Side-chain swaps in a minibinder against an NTF2 fold immunity protein

The binder covered a surface of loops, helices and a little strand, where aromatic side chains lay among glycines and polar residues. This surface belonged to an NTF2 fold immunity protein domain-containing protein from Enterobacterales.

Target sequence: MTELSKAEKVLKEFIIQMNQWELKYYPLFRNEGMTAYKDAAKKELDDIYTLFCTKKERKQGRQVSLSCGEPPEYSPDEEVLSNELNKNKCVFITQQHTGFKNQYRYTLQFKNDEWRIDKKEWFDDKWKQAYL

Starting binder, 94 residues: MSPELAKVMKRLLKAAKAGSDAEAVMEIFMEINADELAEIIANMSPADQEGLKNYNGSHEFPFQEITKEKEEKGEPDAKNAAEILDVVVKFINS

In silico complex, binder last:
């Protein structure tokens, strides 16, 4: 398996796990309240970030806000449009087919024999910061 | 729509498209009143309305928590926050 295909697998599995997290917790939050499931939801998100993302404090984004919706913001139909590998850095450009239909740019890093997602950007005339 | 309100609309869409948390978006909401938010939404493209509807639906519960905290603390913008939240909920359900 090539390094590029390994990095792409990490990105796609992250998107699947985030999608599944939203599908699980949206009805629980809606039907039983966010407070009842907040700790369990946070723990499961932290586990996803630990598996797929670089270790750093993220002060914004889903890991902090616990946002989840119907339809989910992460969807398995998010399409990889292009890729670029440069030593220990891999960049994917994707097309979202749900929500705002953004193009995203994900940067992955290779460290400790693993690819991990480091940052996400969205395109609006130029690449701007987004949140995982 | 006024040029000033158009700038708020652009900032709101930018924050929502970036996936900003509810607190950041709520700060933008607190710069306007409920009628102005309704005007902003009405002036968005159908695609941006659909995206914002999805974003607001995902953040309704955090927005409720922020509004409740403002009311409990007696913050001067608590009434505006409640009125903004009513517009948001109506939009989610429209």
């Amino acid at each position: 398996m090539t390094e590029l295909s390994k990095a792409e697998k990490v990105l796609k599995e992250f998107i699947i796990q985030m999608n599944q997290w939203e599908l699980k917790y949206y009805p629980l939050f809606r039907n039983e309240g966010m407070t009842a499931y907040k700790d369990a939801a946070k723990k499961e998100l932290d586990d996803i970030y630990t598996l797929f993302c670089t270790k750093k404090e993220r002060k914004q984004g889903r890991q902090v806000s616990l946002s989840c919706g119907e339809p989910p913001e992460y969807s398995p139909d998010e399409e990889v449009l292009s890729n670029e590998l440069n030593k220990n850095k891999c960049v994917f450009i994707t097309q979202q087919h749900t929500g705002f239909k953004n193009q995203y740019r994900y940067t992955l890093q290779f460290k400790n024999d693993e690819w991990r997602i480091d940052k996400k950007e969205w395109f609006d005339d130029k690449w701007k910061q987004a949140y995982l | 729509m006024s040029p000033e309100l158009a700038k708020v609309m652009k900032r709101l869409l930018k924050a929502a498209k970036a996936g900003s948390d509810a607190e950041a978006v709520m700060e933008i909401f607190m710069e306007i009143n409920a009628d102005e938010l309704a005007e902003i939404i009405a002036n968005m493209s159908p695609a941006d309305q659909e995206g914002l509807k999805n974003y607001n639906g995902s953040h309704e519960f955090p927005f409720q928590e922020i509004t409740k905290e403002k009311e409990e603390k007696g913050e001067p913008d608590a009434k505006n926050a409640a009125e903004i939240l009513d517009v948001v909920v109506k939009f989610i359900n429209s």

All structures and binding effects were computed with a model, not measured. Each variant carried one or two swaps in the binder and was compared with the parent sequence, meaning the best design up to that point.

1. The binder received A18->N + D48->E, and the predicted outcome was a decline in binding. Like the alanine, N18 rested on target W122 and shared a backbone hydrogen bond with target Y131, while either acid at position 48 only grazed target F100. These unchanged contacts did not explain the decline.

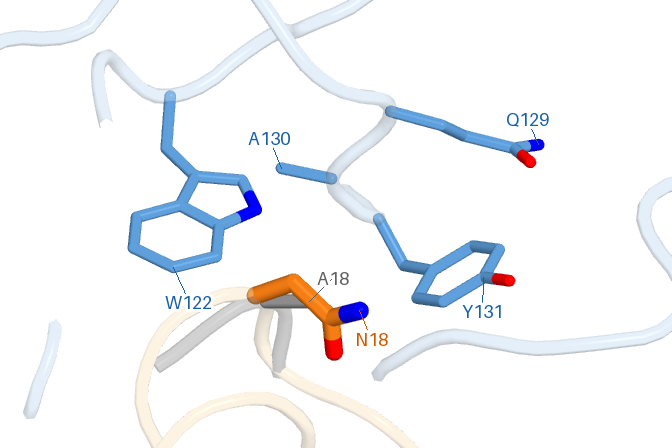
A18->N near target W122 and Y131, with the old side chain in gray, the new one in orange and target residues in blue. These views use one predicted model apiece and draw its polar contacts as dashes; the discussion ignores those that don't recur across predictions.

2. Next to the parent sequence, the N54->D variant was predicted to bind about equally well. The asparagine had hydrogen-bonded to the backbone of target P71. Aspartate lay against target P71 and G99 and bonded to the G99 backbone instead, apparently an even trade, and the swap was not kept.

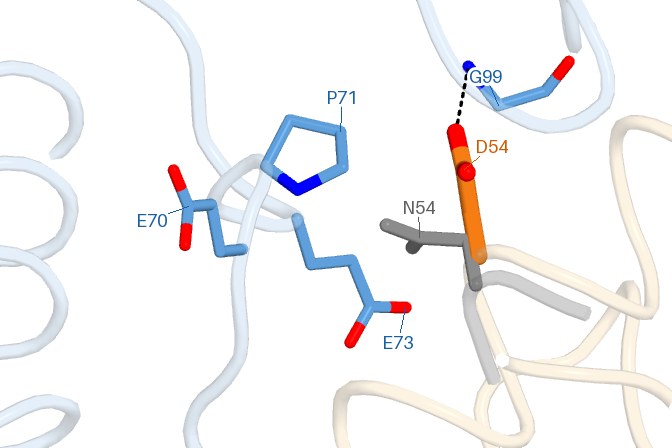
N54->D near target P71, E73 and G99.

3. Per the model, binding moved sharply downward after D48->I. The aspartate had only brushed target F100, yet the variant could not be placed reliably on the target. So slight a contact did not account for the loss.

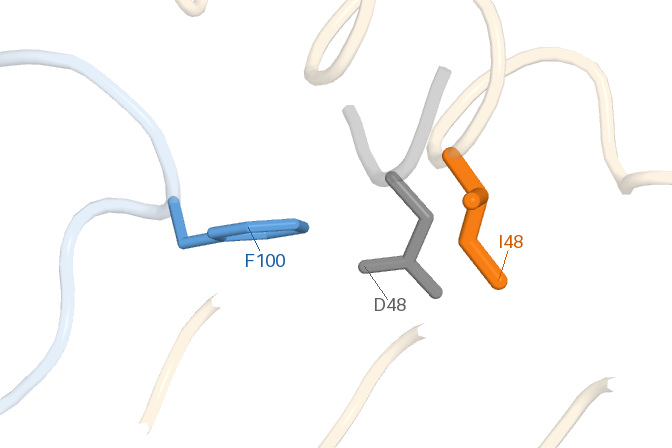
D48->I, overlaid on the parent's pose, beside target F100.

4. With S20->H + D48->L, the binder was expected to bind far worse. Loop residue S20 had sat at the fringe of target Q60 and Y131, and the variant had no dependable binding position. This echoed the previous hydrophobic replacement of binder D48, although the histidine may also have contributed.

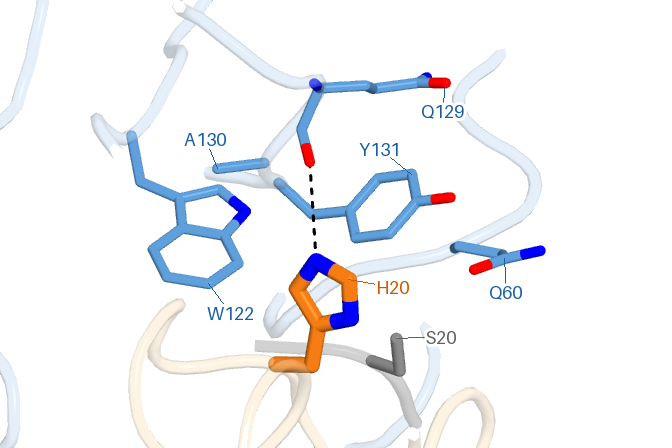
S20->H near target Q60, W122 and Y131.

5. The swap N54->F brought a large improvement in predicted binding. In place of a hydrogen bond to the target backbone, the ring on the binder's fourth helix spread across target P71, P72, E73, T98 and G99. Prolines and glycine offer surfaces that an aromatic ring can cover closely, which probably suited phenylalanine better than the smaller, polar asparagine or aspartate. This variant became the parent sequence.

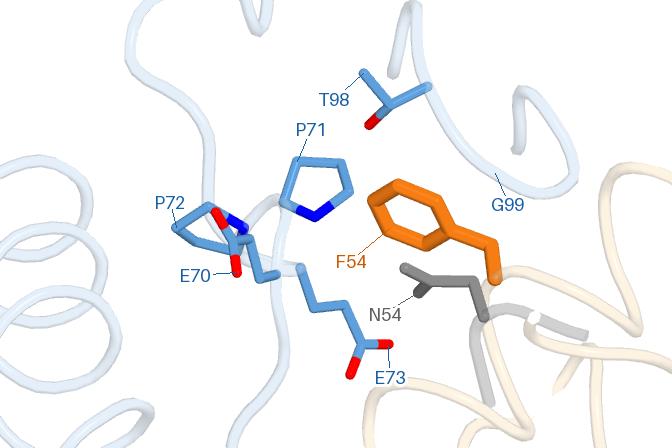
N54->F among target P71, P72, E73, T98 and G99.

6. Compared with the new parent sequence, K17->F + D21->I was modelled to bind far worse. Position 17 still lay against target F100 and W122 but lost its backbone hydrogen bond to target N102. Position 21 added contact with target V64 but gave up its bond to the backbone of target G61. New contacts from binder Y55 to target F100 and binder S58 to target S67 apparently did not compensate, and neither swap could be blamed alone.

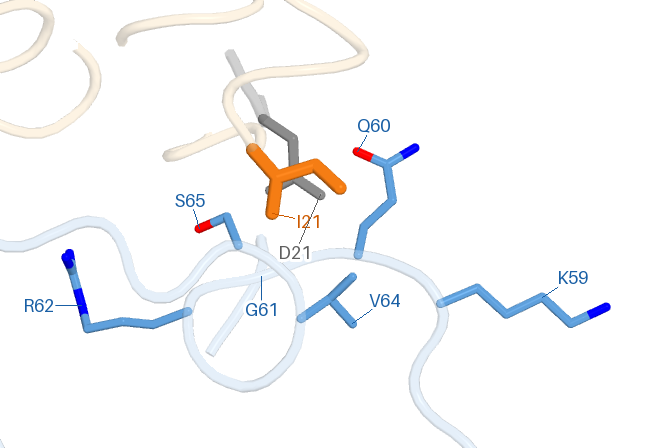
D21->I near target Q60, G61, V64 and S65.

7. Computed binding fell steeply after L13->F + E50->L. Binder L13 had leaned on target F100, and E50 had just reached target G99; neither replacement held a stable contact. The larger ring may have fitted poorly at position 13, but its effect could not be separated from removal of the acid.

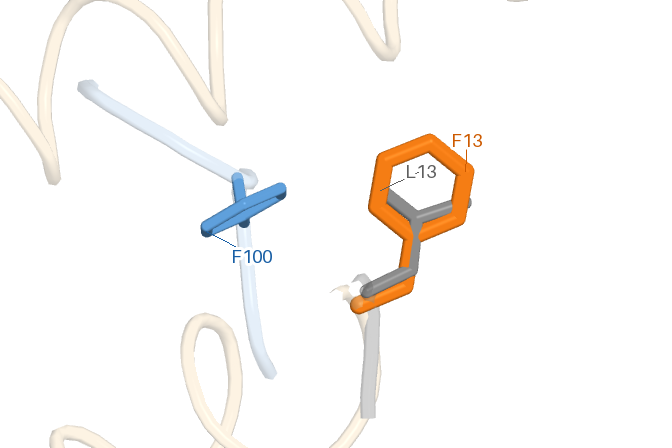
L13->F beside target F100.

8. Given A18->Q + G51->L, the binder was predicted to bind much worse. Binder A18 had rested on target W122, with G51 skimming target G99 and F100. The model found no reliable arrangement for the variant, perhaps because one or both positions lacked room for a larger side chain.

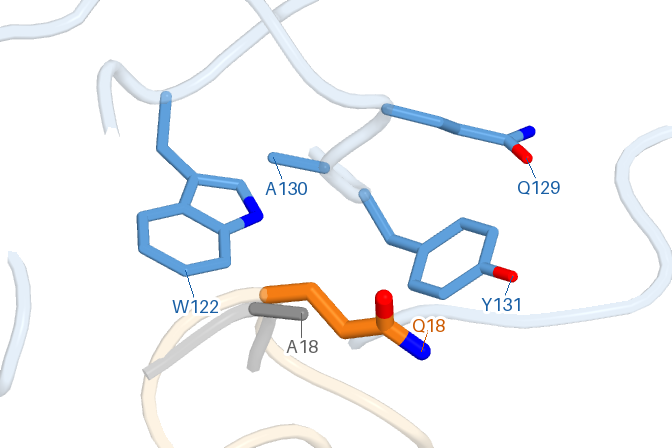
A18->Q near target W122, A130 and Y131.

9. The binder received S58->I, and the computed result was an improvement. Isoleucine preserved the serine's backbone-to-backbone hydrogen bond with target C68 and added packing against target S67 and E73. Its branched side chain plausibly buried more surface around an existing bond. The swap joined F54 in the parent sequence.

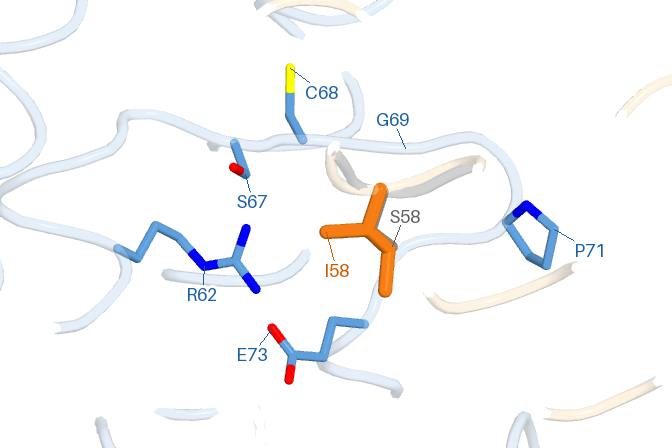
S58->I near target S67, C68 and E73.

10. Against that parent sequence, the L13->V variant was predicted to bind worse. Leucine had packed against target F100, which the shorter valine hardly reached. Since phenylalanine had also lost this contact in variant 7, the site seemed to call for leucine's length and shape as well as a hydrophobic side chain.

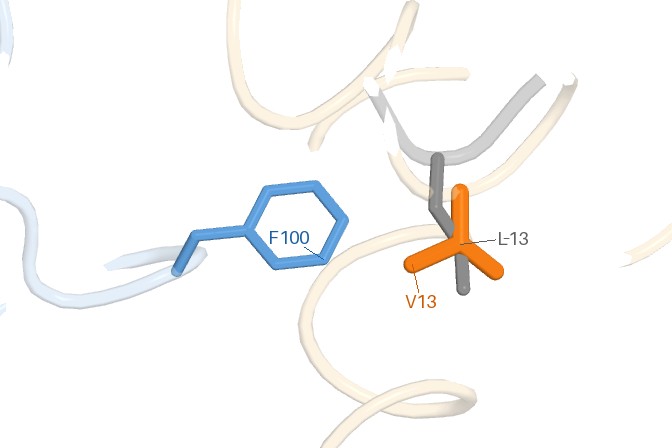
L13->V beside target F100.

11. In the model, binding dropped sharply after F61->N. The ring had contacted target Y26, F29, R30 and C68, whereas asparagine met only target M34. Binder F54 and I58 also lost their contacts with target E73, and I58 its backbone bond to target C68. Although a few contacts formed elsewhere, the small neutral amide appeared to unsettle the fourth helix's hold.

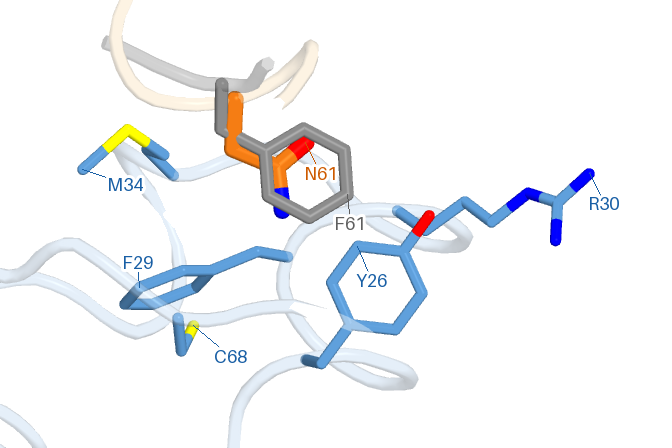
F61->N near target Y26, F29, R30 and M34.

12. With D21->S + L52->F, the binder was expected to bind better. Serine exchanged the aspartate's bond to the backbone of target G61 for hydrogen bonding with target Q60, while position 52 remained marginal to target F100. Elsewhere, binder A18 regained its backbone bond to target Y131, binder P62 met target S65, and binder E65 bonded to target T35. Binder K14 also no longer sat near the like charge of target K128. Neither swap was tested alone, and both entered the parent sequence.

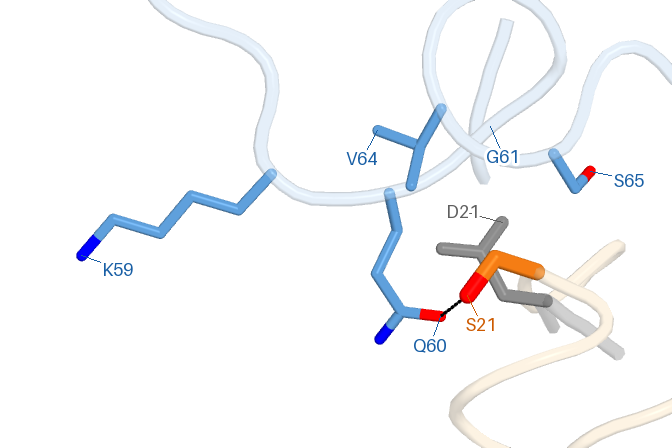
D21->S near target Q60, G61 and S65.

13. The swap F61->L left predicted binding essentially unchanged. Leucine kept the ring's contacts with target Y26, F29 and R30 and added M34, suggesting that this helical patch did not require an aromatic partner. Binder F52 and I58 gained packing, while binder E65 lost its bond to target T35. The parent sequence stayed as it was.

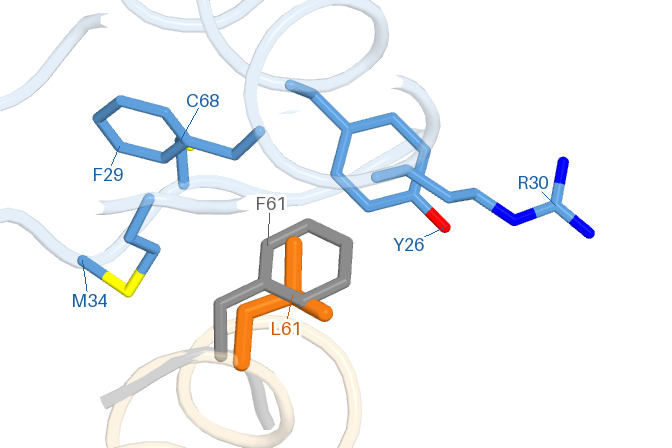
F61->L near target Y26, F29, R30 and M34.

14. Next to the parent sequence, the F61->I variant bound about equally well in the model. Isoleucine reached the same target residues as leucine, with a mix of contacts gained and lost elsewhere. Aliphatic packing again seemed an adequate substitute for the ring, but the swap was not carried forward.

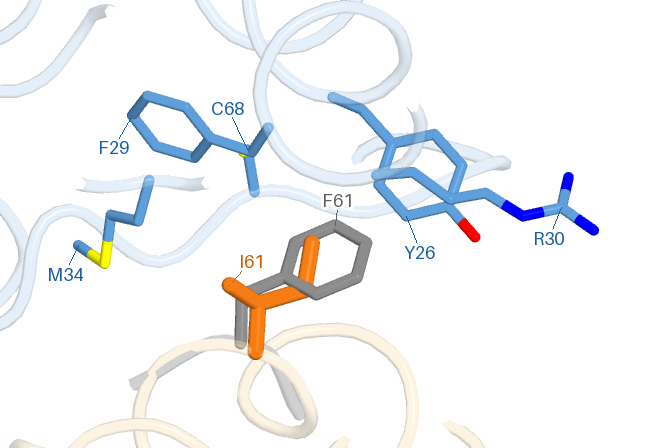
F61->I near target Y26, F29, R30 and M34.

15. Predicted binding moved downward after A18->L. Leucine retained the alanine's packing against target W122 and Y131 and the backbone bond to Y131, and it also reached target A130. The contacts thus gave no clear cause. Still, every variant that enlarged position 18 had fared worse, and this single swap suggested that a small residue fitted best.

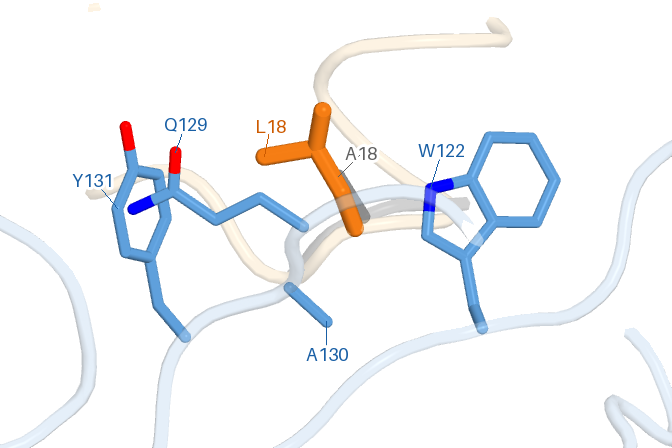
A18->L near target W122, A130 and Y131.

16. With F61->D, the binder was predicted to bind about as well as the parent sequence. Aspartate gave up target Y26 and F29 but touched target M34 and formed a salt bridge with target R30, as did binder E60. Charge pairing may have offset the lost packing in a way that neutral asparagine could not, although asparagine had been tried in an earlier parent sequence. The swap was not kept.

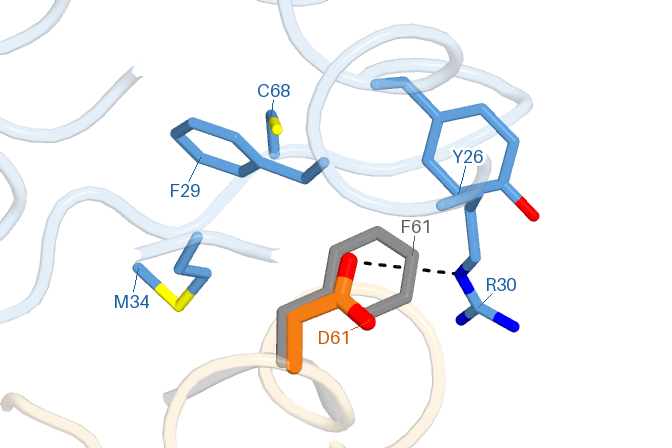
F61->D near target Y26, F29, R30 and M34.

The best design overall was variant 12, which carried D21->S + L52->F + N54->F + S58->I and was predicted to bind far better than the start, with a confidently modelled interface.

Final sequence: MSPELAKVMKRLLKAAKAGSSAEAVMEIFMEINADELAEIIANMSPADQEGFKFYNGIHEFPFQEITKEKEEKGEPDAKNAAEILDVVVKFINS

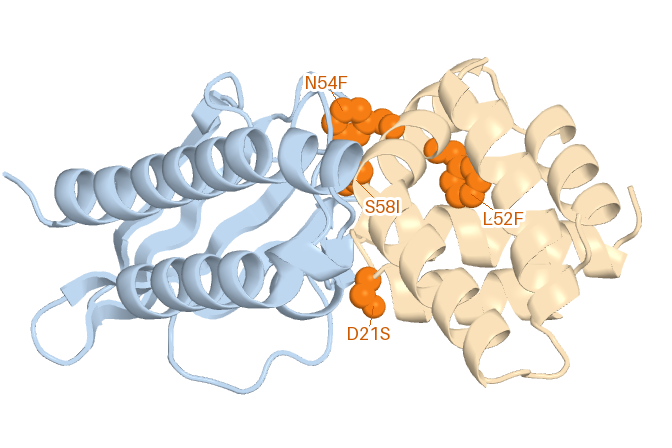
The final complex, with the target in pale blue, the binder in pale orange and side chains that differ from the start as orange spheres.

On the binder's fourth helix, the predictions favored an aromatic ring at position 54 against target E73, T98 and G99, and a branched hydrophobic residue at 58 beside the backbone bond to target C68. Position 61 accepted either a sizeable hydrophobic side chain or an acid paired with target R30. Binder H59 against target S67 and a salt bridge from binder E50 to target K101 also featured in the final interface, though neither was tested alone.

On the first helix, the predictions favored leucine at 13 against target F100 and alanine at 18 against target W122 and Y131, with binder K17 spanning F100 and W122. A small hydrogen-bonding residue at loop position 21, facing target Q60, was favored together with phenylalanine at 52. The predictions argued against shortening position 13, enlarging 18, placing asparagine at 61, or replacing the aspartate at 48 with a hydrophobic residue, even though it scarcely met the target.